# Reading a minibinder's interface with Rv3488

The binder covers a surface of the transcriptional regulator Rv3488 made of helices, neighboring strands and short loops, where exposed rings and backbone lie beside positively charged side chains.

Target sequence: MREFQRAAVRLHILHHAADNEVHGAWLTQELSRHGYRVSPGTLYPTLHRLEADGLLVSEQRVVDGRARRVYRATPAGRAALTEDRRALEELAREVLGGQSHTAGNGT

The starting design is a helical minibinder of 88 residues: MLSDEHADLLIEGLRIILEGSPDSFRKYDEAFFKFDKVLNNEQKDMVFKIIAKTSGGDKEAAKKAIEEAQIGNEKAKIVMEIVNKILQ

This is the structural model for those sequences.
């Protein structure tokens, strides 16, 4: 399950960074609202890896009087998000049987 | 190739994770700022790989990442002790 959690964290980061500038504290708060607890030992290495892979860019900024590193998705990061979404949809179809209502309604 | 100074930064990050206090995200954010200032990209890769494998619960991968970082024997023992405590 830990590898799945890393993939889910990656997807969440790319999803939010595609439309907004994001920082670690904000991402933690956002994930928590969805019932998704992420340790700093998972979040910050993921942000670093995504930037090292060219999927995010970052800069130091002052946000609400605090120096923070803010991230946003690159064009490559947006492409990766699209591919990650497709992979997730295909996995869900295979593992969950696609449309459970359709399968349950096959009268 | 992490020097003893770089290993001390790794140890700092791992101890914050081990403590797990309500303040851990702020403390880690401060430590991350030091990482960015002191470590080059290759060194950051090594440090974050160790932290990520430890946080993911993969002891064998964490041990391999520690070995690949070529940390001096004294600091490597400390790193491994903290990793083992996090994973117990």
């Amino acid at each position: 399950m830990r590898e799945f959690q890393r993939a889910a964290v990656r997807l969440h980061i790319l999803h939010h960074a595609a439309d907004n500038e994001v920082h670690g504290a904000w991402l933690t708060q956002e994930l928590s609202r969805h019932g998704y607890r992420v340790s700093p030992g998972t979040l910050y290495p993921t942000l670093h890896r995504l930037e090292a892979d060219g999927l995010l860019v970052s800069e130091q900024r002052v946000v609400d009087g605090r120096a923070r590193r803010v991230y946003r998705a690159t064009p490559a990061g947006r492409a990766a998000l699209t591919e990650d979404r497709r992979a997730l949809e295909e996995l869900a179809r295979e593992v969950l049987g696609g449309q459970s209502h359709t399968a349950g309604n096959g009268t | 190739m992490l020097s003893d100074e770089h290993a001390d930064l790794l140890i700092e990050g791992l101890r914050i994770i081990l403590e797990g206090s309500p303040d851990s995200f702020r403390k880690y954010d401060e430590a991350f700022f030091k990482f960015d200032k002191v470590l080059n990209n290759e060194q950051k890769d090594m440090v974050f790989k160790i932290i990520a494998k430890t946080s993911g619960g993969d002891k064998e991968a964490a041990k391999k990442a520690i070995e690949e970082a070529q940390i001096g024997n004294e600091k490597a023992k400390i790193v491994m002790e903290i990793v083992n405590k996090i994973l117990q």

All structures and outcomes here are computed rather than measured, with each effect judged from a predicted interface. Each trial mutates the best design so far, called the template, and is compared with it.

## Trial 1: F25L and K44T

Binder F25, on helix 2, rests against target T28, V38, S39 and P40, while K44, on helix 3, grazes target H48. What would you expect from F25L with K44T?

Result: Expect weaker binding, so the template stays. The model cannot place this variant reliably. Leucine may fill the broad aromatic site poorly, though the two mutations are not tested separately.

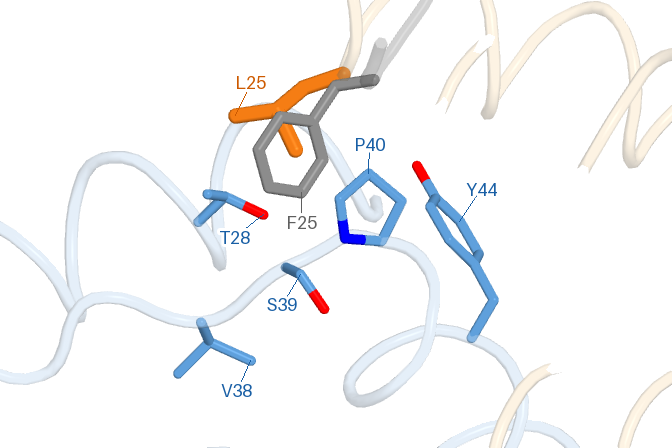
F25L beside target T28, V38, S39, P40 and Y44, with the old side chain gray, the new one orange and target residues blue. Here and below, any dashes link polar atoms that lie close in one sampled model; the description keeps to bonds found in a majority of the models.

## Trial 2: D36W and G56Q

Binder D36, on helix 2, forms a salt bridge with target R69, and the backbone of G56, on helix 3, hydrogen-bonds to target R2. What do D36W and G56Q do to the strength of the complex?

Result: They are predicted to weaken it and are dropped. No dependable arrangement emerges. Tryptophan cannot keep the salt bridge, a plausible cost, but G56Q may also contribute.

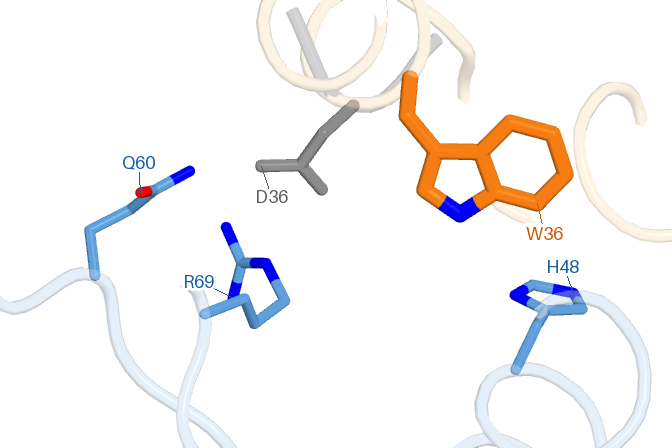
D36W laid onto the template's pose, near target H48, Q60 and R69.

## Trial 3: S55D

Binder S55, on helix 3, lies against target G41 and hydrogen-bonds to its backbone. How is binding affected by S55D?

Result: Hardly at all in the prediction, and serine stays. Aspartate still touches G41 but hydrogen-bonds to target S39 and T42, apparently an even trade of polar contacts.

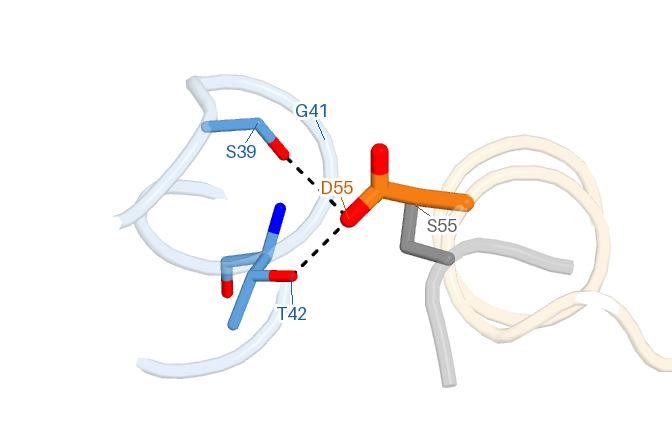
S55D beside target S39, G41 and T42.

## Trial 4: K44R and G56W

On binder helix 3, K44 brushes target H48 and the G56 backbone bonds to target R2. What would you expect from K44R with G56W?

Result: Expect roughly unchanged binding; neither is kept. Arginine also just brushes H48. Tryptophan retains the backbone bond and leans on target R6, while binder F25 loses target V38. The backbone bond evidently does not require glycine.

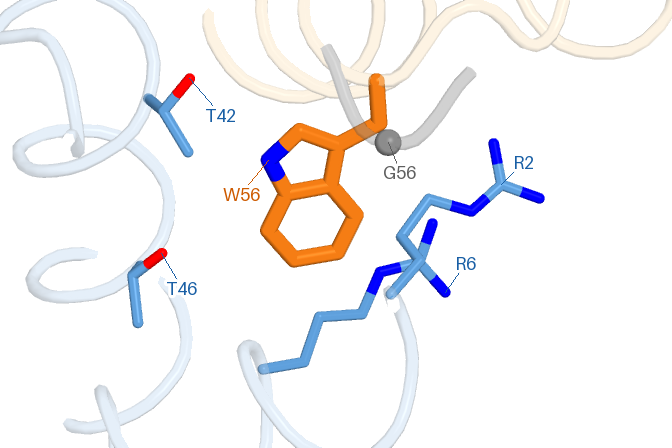
G56W with target R2, R6, T42 and T46.

## Trial 5: F33Y

Binder F33, on helix 2, makes glancing contact with target Q60. What does F33Y do to the strength of the complex?

Result: Nothing notable is predicted, and the template stands. Tyrosine settles against target Q60 and A67, but binder R26 meets the similarly charged target R66, and binder F25 loses target V38. Gains and costs may cancel.

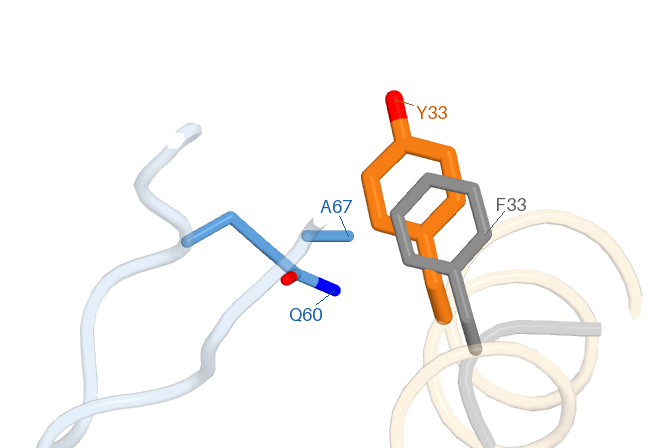
F33Y beside target Q60 and A67.

## Trial 6: S55L

The small, polar binder S55 hydrogen-bonds to the backbone of target G41. How is binding affected by S55L?

Result: Negatively, the model predicts, so serine remains. The variant's placement is uncertain. Leucine's side chain cannot hydrogen-bond, which may explain why it fares worse than aspartate at this polar spot.

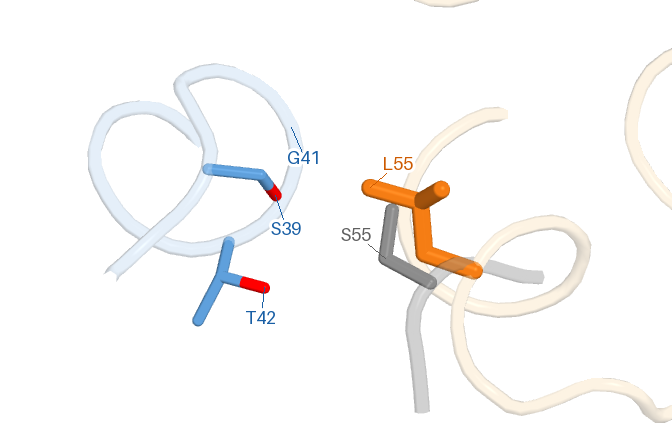
S55L near target S39, G41 and T42.

## Trial 7: D36K and F48Y

Binder D36 pairs with target R69, while F48, on helix 3, covers target Y44, P45 and H48. What would you expect from D36K with F48Y?

Result: Expect weaker binding, and neither is carried forward. The new contacts cannot be read reliably. Lysine could repel R69, or tyrosine's hydroxyl could fit poorly among the target's rings; either might be responsible.

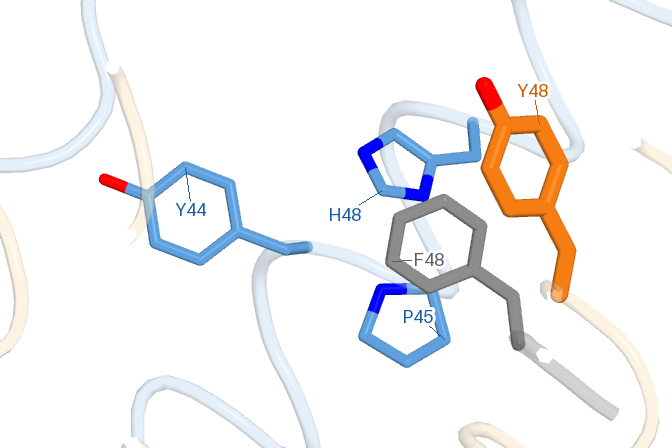
F48Y with target Y44, P45 and H48.

## Trial 8: I17H

Binder I17 reaches from helix 1 to target G41. What does I17H do to the strength of the complex?

Result: Its computed strength stays about the same, and isoleucine is retained. Histidine only skims target S39 and G41, suggesting that close packing here contributes little.

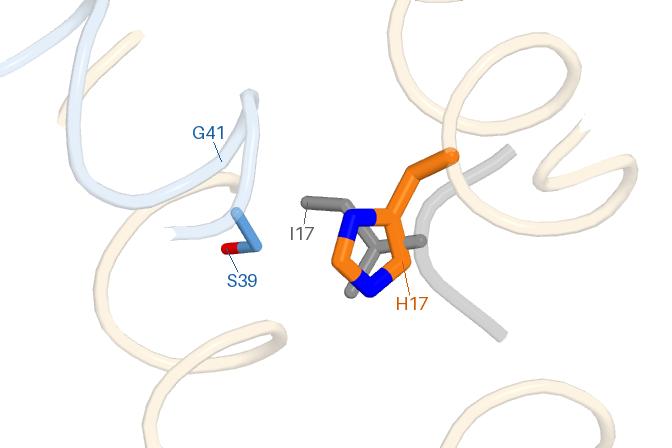
I17H near target S39 and G41.

## Trial 9: D45P and F48V

On binder helix 3, D45 hydrogen-bonds to target H48, and F48 sits against target Y44, P45 and H48. How is binding affected by D45P with F48V?

Result: Predicted binding suffers, so both are dropped. The model finds no trustworthy binding arrangement. Proline removes a hydrogen-bonding group and may distort the helix, while valine offers less surface than phenylalanine. Their effects cannot be separated.

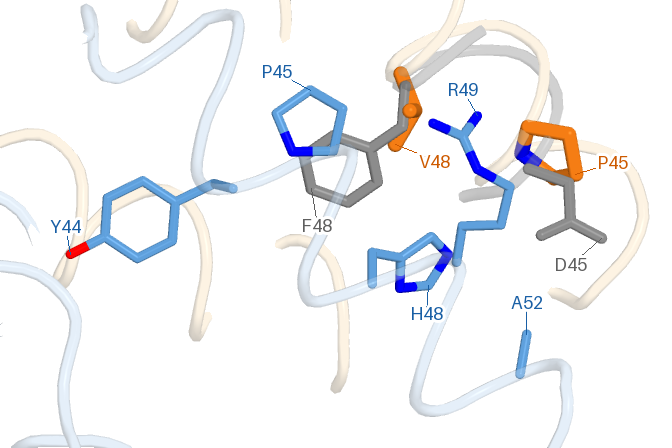
F48V and D45P with target Y44, P45, H48, R49 and A52.

## Trial 10: S55W

Binder S55 sits close against target G41, bonded to its backbone. What would you expect from S55W?

Result: Weaker binding is expected, and the template is unchanged. The variant has no reliable modelled position. As with leucine, a bulky, largely nonpolar side chain probably suits this site less well than serine or aspartate.

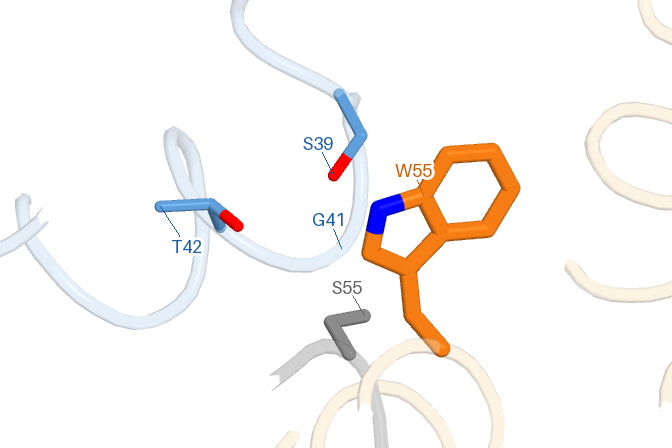
S55W beside target S39, G41 and T42.

## Trial 11: R26D and F32V

On binder helix 2, R26 has no consistent target contact, and F32 lies against target Y44 and R69. What do R26D and F32V do to the strength of the complex?

Result: They are predicted to strengthen it greatly, and both enter the template. D26 forms salt bridges with target R66 and R68, while V32 keeps Y44 but loses R69. Binder F25 gives up target V38 and gains A25 and Y44, its backbone also hydrogen-bonding to Y44. The charge reversal plausibly suits the arginine patch, and the smaller valine may let the helix settle, but neither mutation can be credited alone.

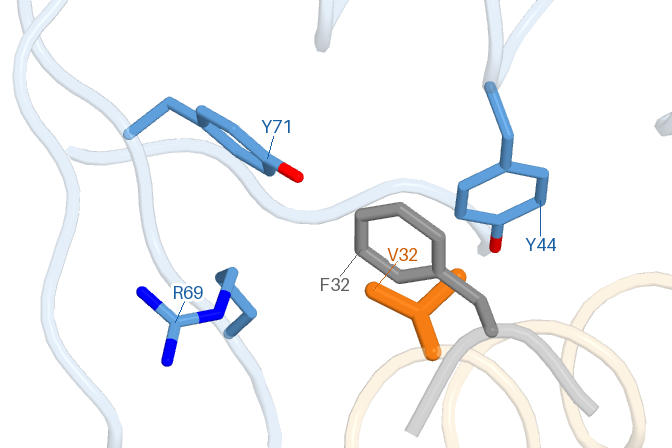
F32V with target Y44, R69 and Y71.

## Trial 12: F33L

In this template, binder F33 rests on strand residues Q60 and A67 of the target. How is binding affected by F33L?

Result: Positively, by prediction, and L33 joins the template. Leucine keeps both contacts and adds target R68 and R69. Binder D29 gains a hydrogen bond to the backbone of target A25, and binder V32 reaches R69. The binder loses D26's packing against target R66 and G56's bond to target R2. A branched side chain seems to fit the strands better than a flat ring.

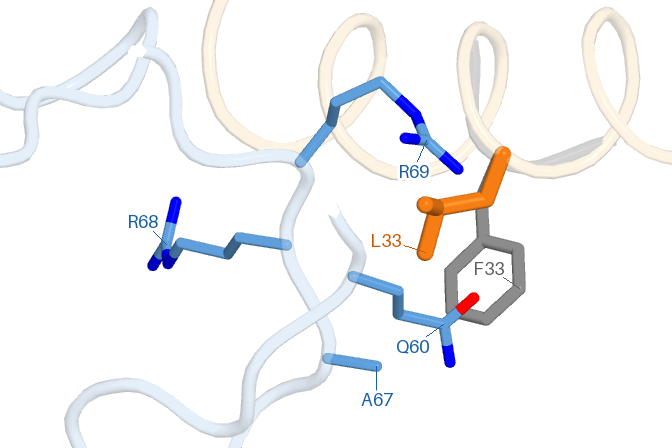
F33L with target Q60, A67, R68 and R69.

## Trial 13: L33A

Binder L33 spans target Q60, A67, R68 and R69. What would you expect from L33A?

Result: Expect much weaker binding; leucine stays. Alanine reaches only Q60 and A67, and new contacts from binder D26 and E30 to target R66 do not compensate. Reaching R68 and R69 appears important, since neither alanine nor the aromatic residues tried here manage it.

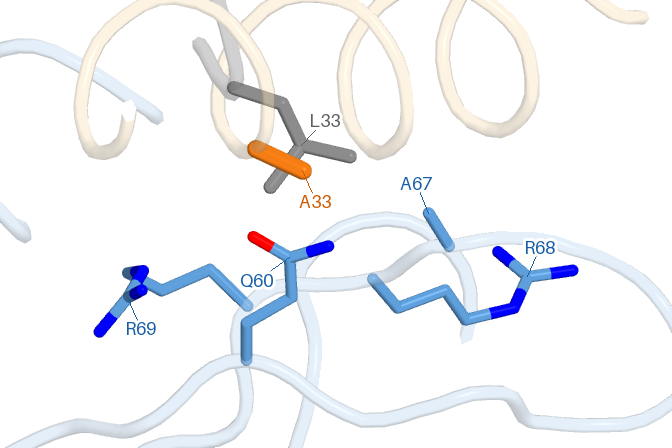
L33A beside target Q60, A67, R68 and R69.

## Trial 14: D29N

Binder D29, on helix 2, hydrogen-bonds to target Y44 and the A25 backbone, and forms a salt bridge with target R68. What does D29N do to the strength of the complex?

Result: It sharply weakens the modelled complex, so aspartate stays. Asparagine loses all three bonds, instead touching R68 and bonding to the backbone of target A67. Binder F25 loses its contact with A25 and its bond to Y44, and binder V32 loses target R69. Since size barely changes, the network probably depends on aspartate's charge and its two acceptor oxygens.

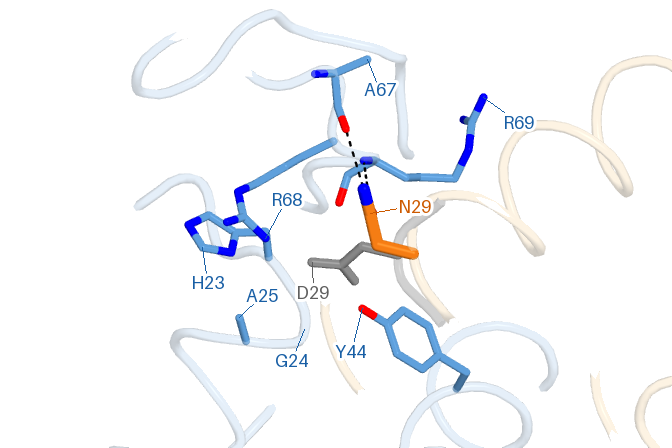
D29N with target residues including A25, Y44, A67 and R68.

## Trial 15: Y28M

Binder Y28, on helix 2, lies against target P40 and Y44. How is binding affected by Y28M?

Result: Predicted binding improves, and M28 enters the template. Methionine keeps Y44 but loses P40, while binder D26 regains its packing against target R66. A flexible side chain may ease the fit, though the contacts do not clearly explain the gain.

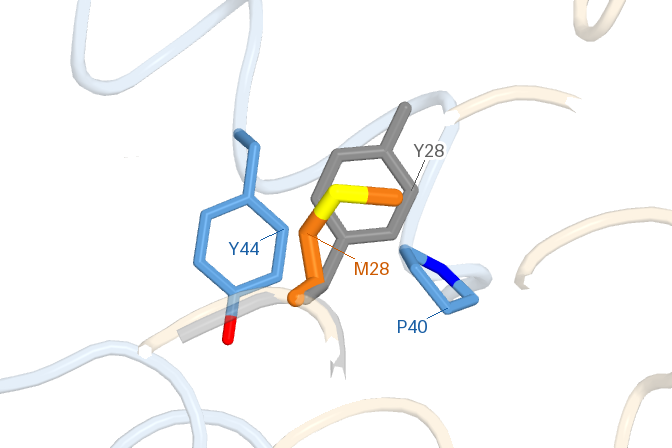
Y28M beside target P40 and Y44.

## Trial 16: D26W

Binder D26 touches target R66 and forms salt bridges with it and R68. What would you expect from D26W?

Result: Expect weaker binding, so aspartate is retained. Tryptophan spreads over target H23, A25, R66 and R68 but forms no salt bridges. Complementary charge seems to be worth more here than added surface.

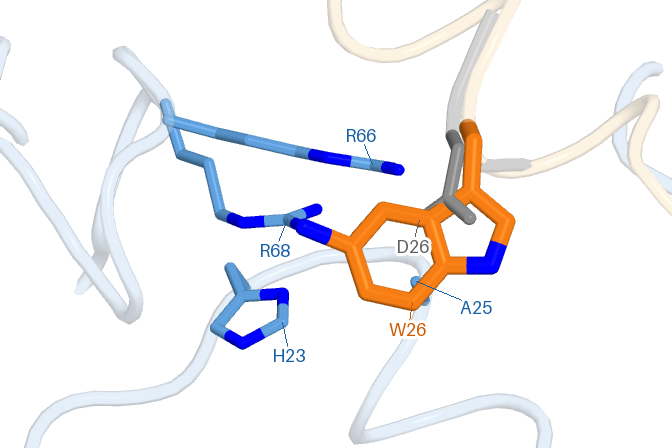
D26W with target H23, A25, R66 and R68.

## Trial 17: I51F

Binder I51, on helix 3, rests on target G41 and P45. What does I51F do to the strength of the complex?

Result: Nothing notable in the model, and isoleucine stays. Phenylalanine only grazes those residues, while binder I17 gains contact with target P40, perhaps offsetting the looser fit.

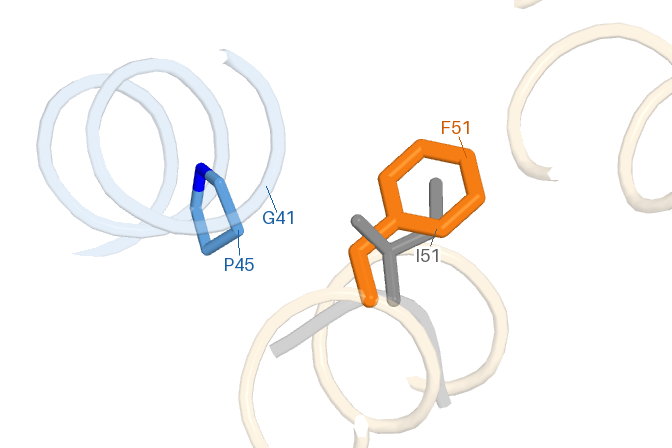
I51F near target G41 and P45.

## What Rv3488 wants from a binder

The best design carries R26D, Y28M, F32V and F33L. Its interface is modelled with confidence, and it is predicted to bind far better than the start.

Final sequence: MLSDEHADLLIEGLRIILEGSPDSFDKMDEAVLKFDKVLNNEQKDMVFKIIAKTSGGDKEAAKKAIEEAQIGNEKAKIVMEIVNKILQ

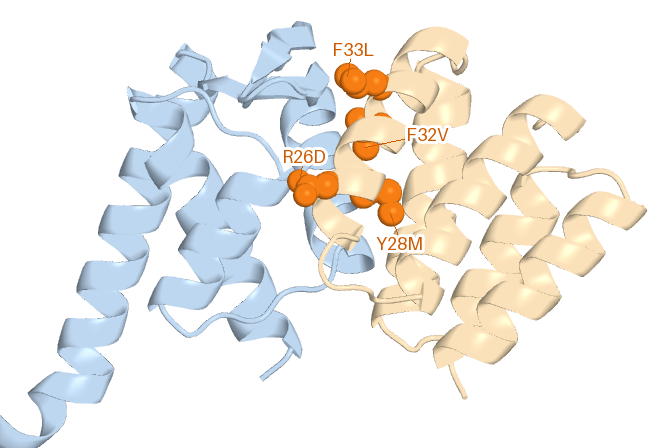
The final complex, with the target pale blue, the binder pale orange and side chains that differ from the start as orange spheres.

The predictions favor acidic residues on binder helix 2 facing the target's arginines. Binder D26 pairs with target R66 and R68, while D29 links target R68, Y44 and the backbone of G24 and A25. Beside them, the favored side chains are nonpolar and moderate in size: leucine at 33 across the target's strands and methionine at 28 against target Y44. Valine at 32 also fits, though it is tested only alongside R26D.

Binder F25 and F48 supply broad aromatic contacts around target P40, Y44 and P45, binder D36 pairs with target R69, and binder D45 bonds to target H48. The predictions favor keeping all four, although that evidence comes from paired mutations. Binder positions 17, 51 and 56 appear more tolerant.

The changes predicted to be worth avoiding are removing the negative charge at binder position 26 or 29, shrinking position 33 to alanine, and replacing the small polar side chain at 55 with a bulky nonpolar one.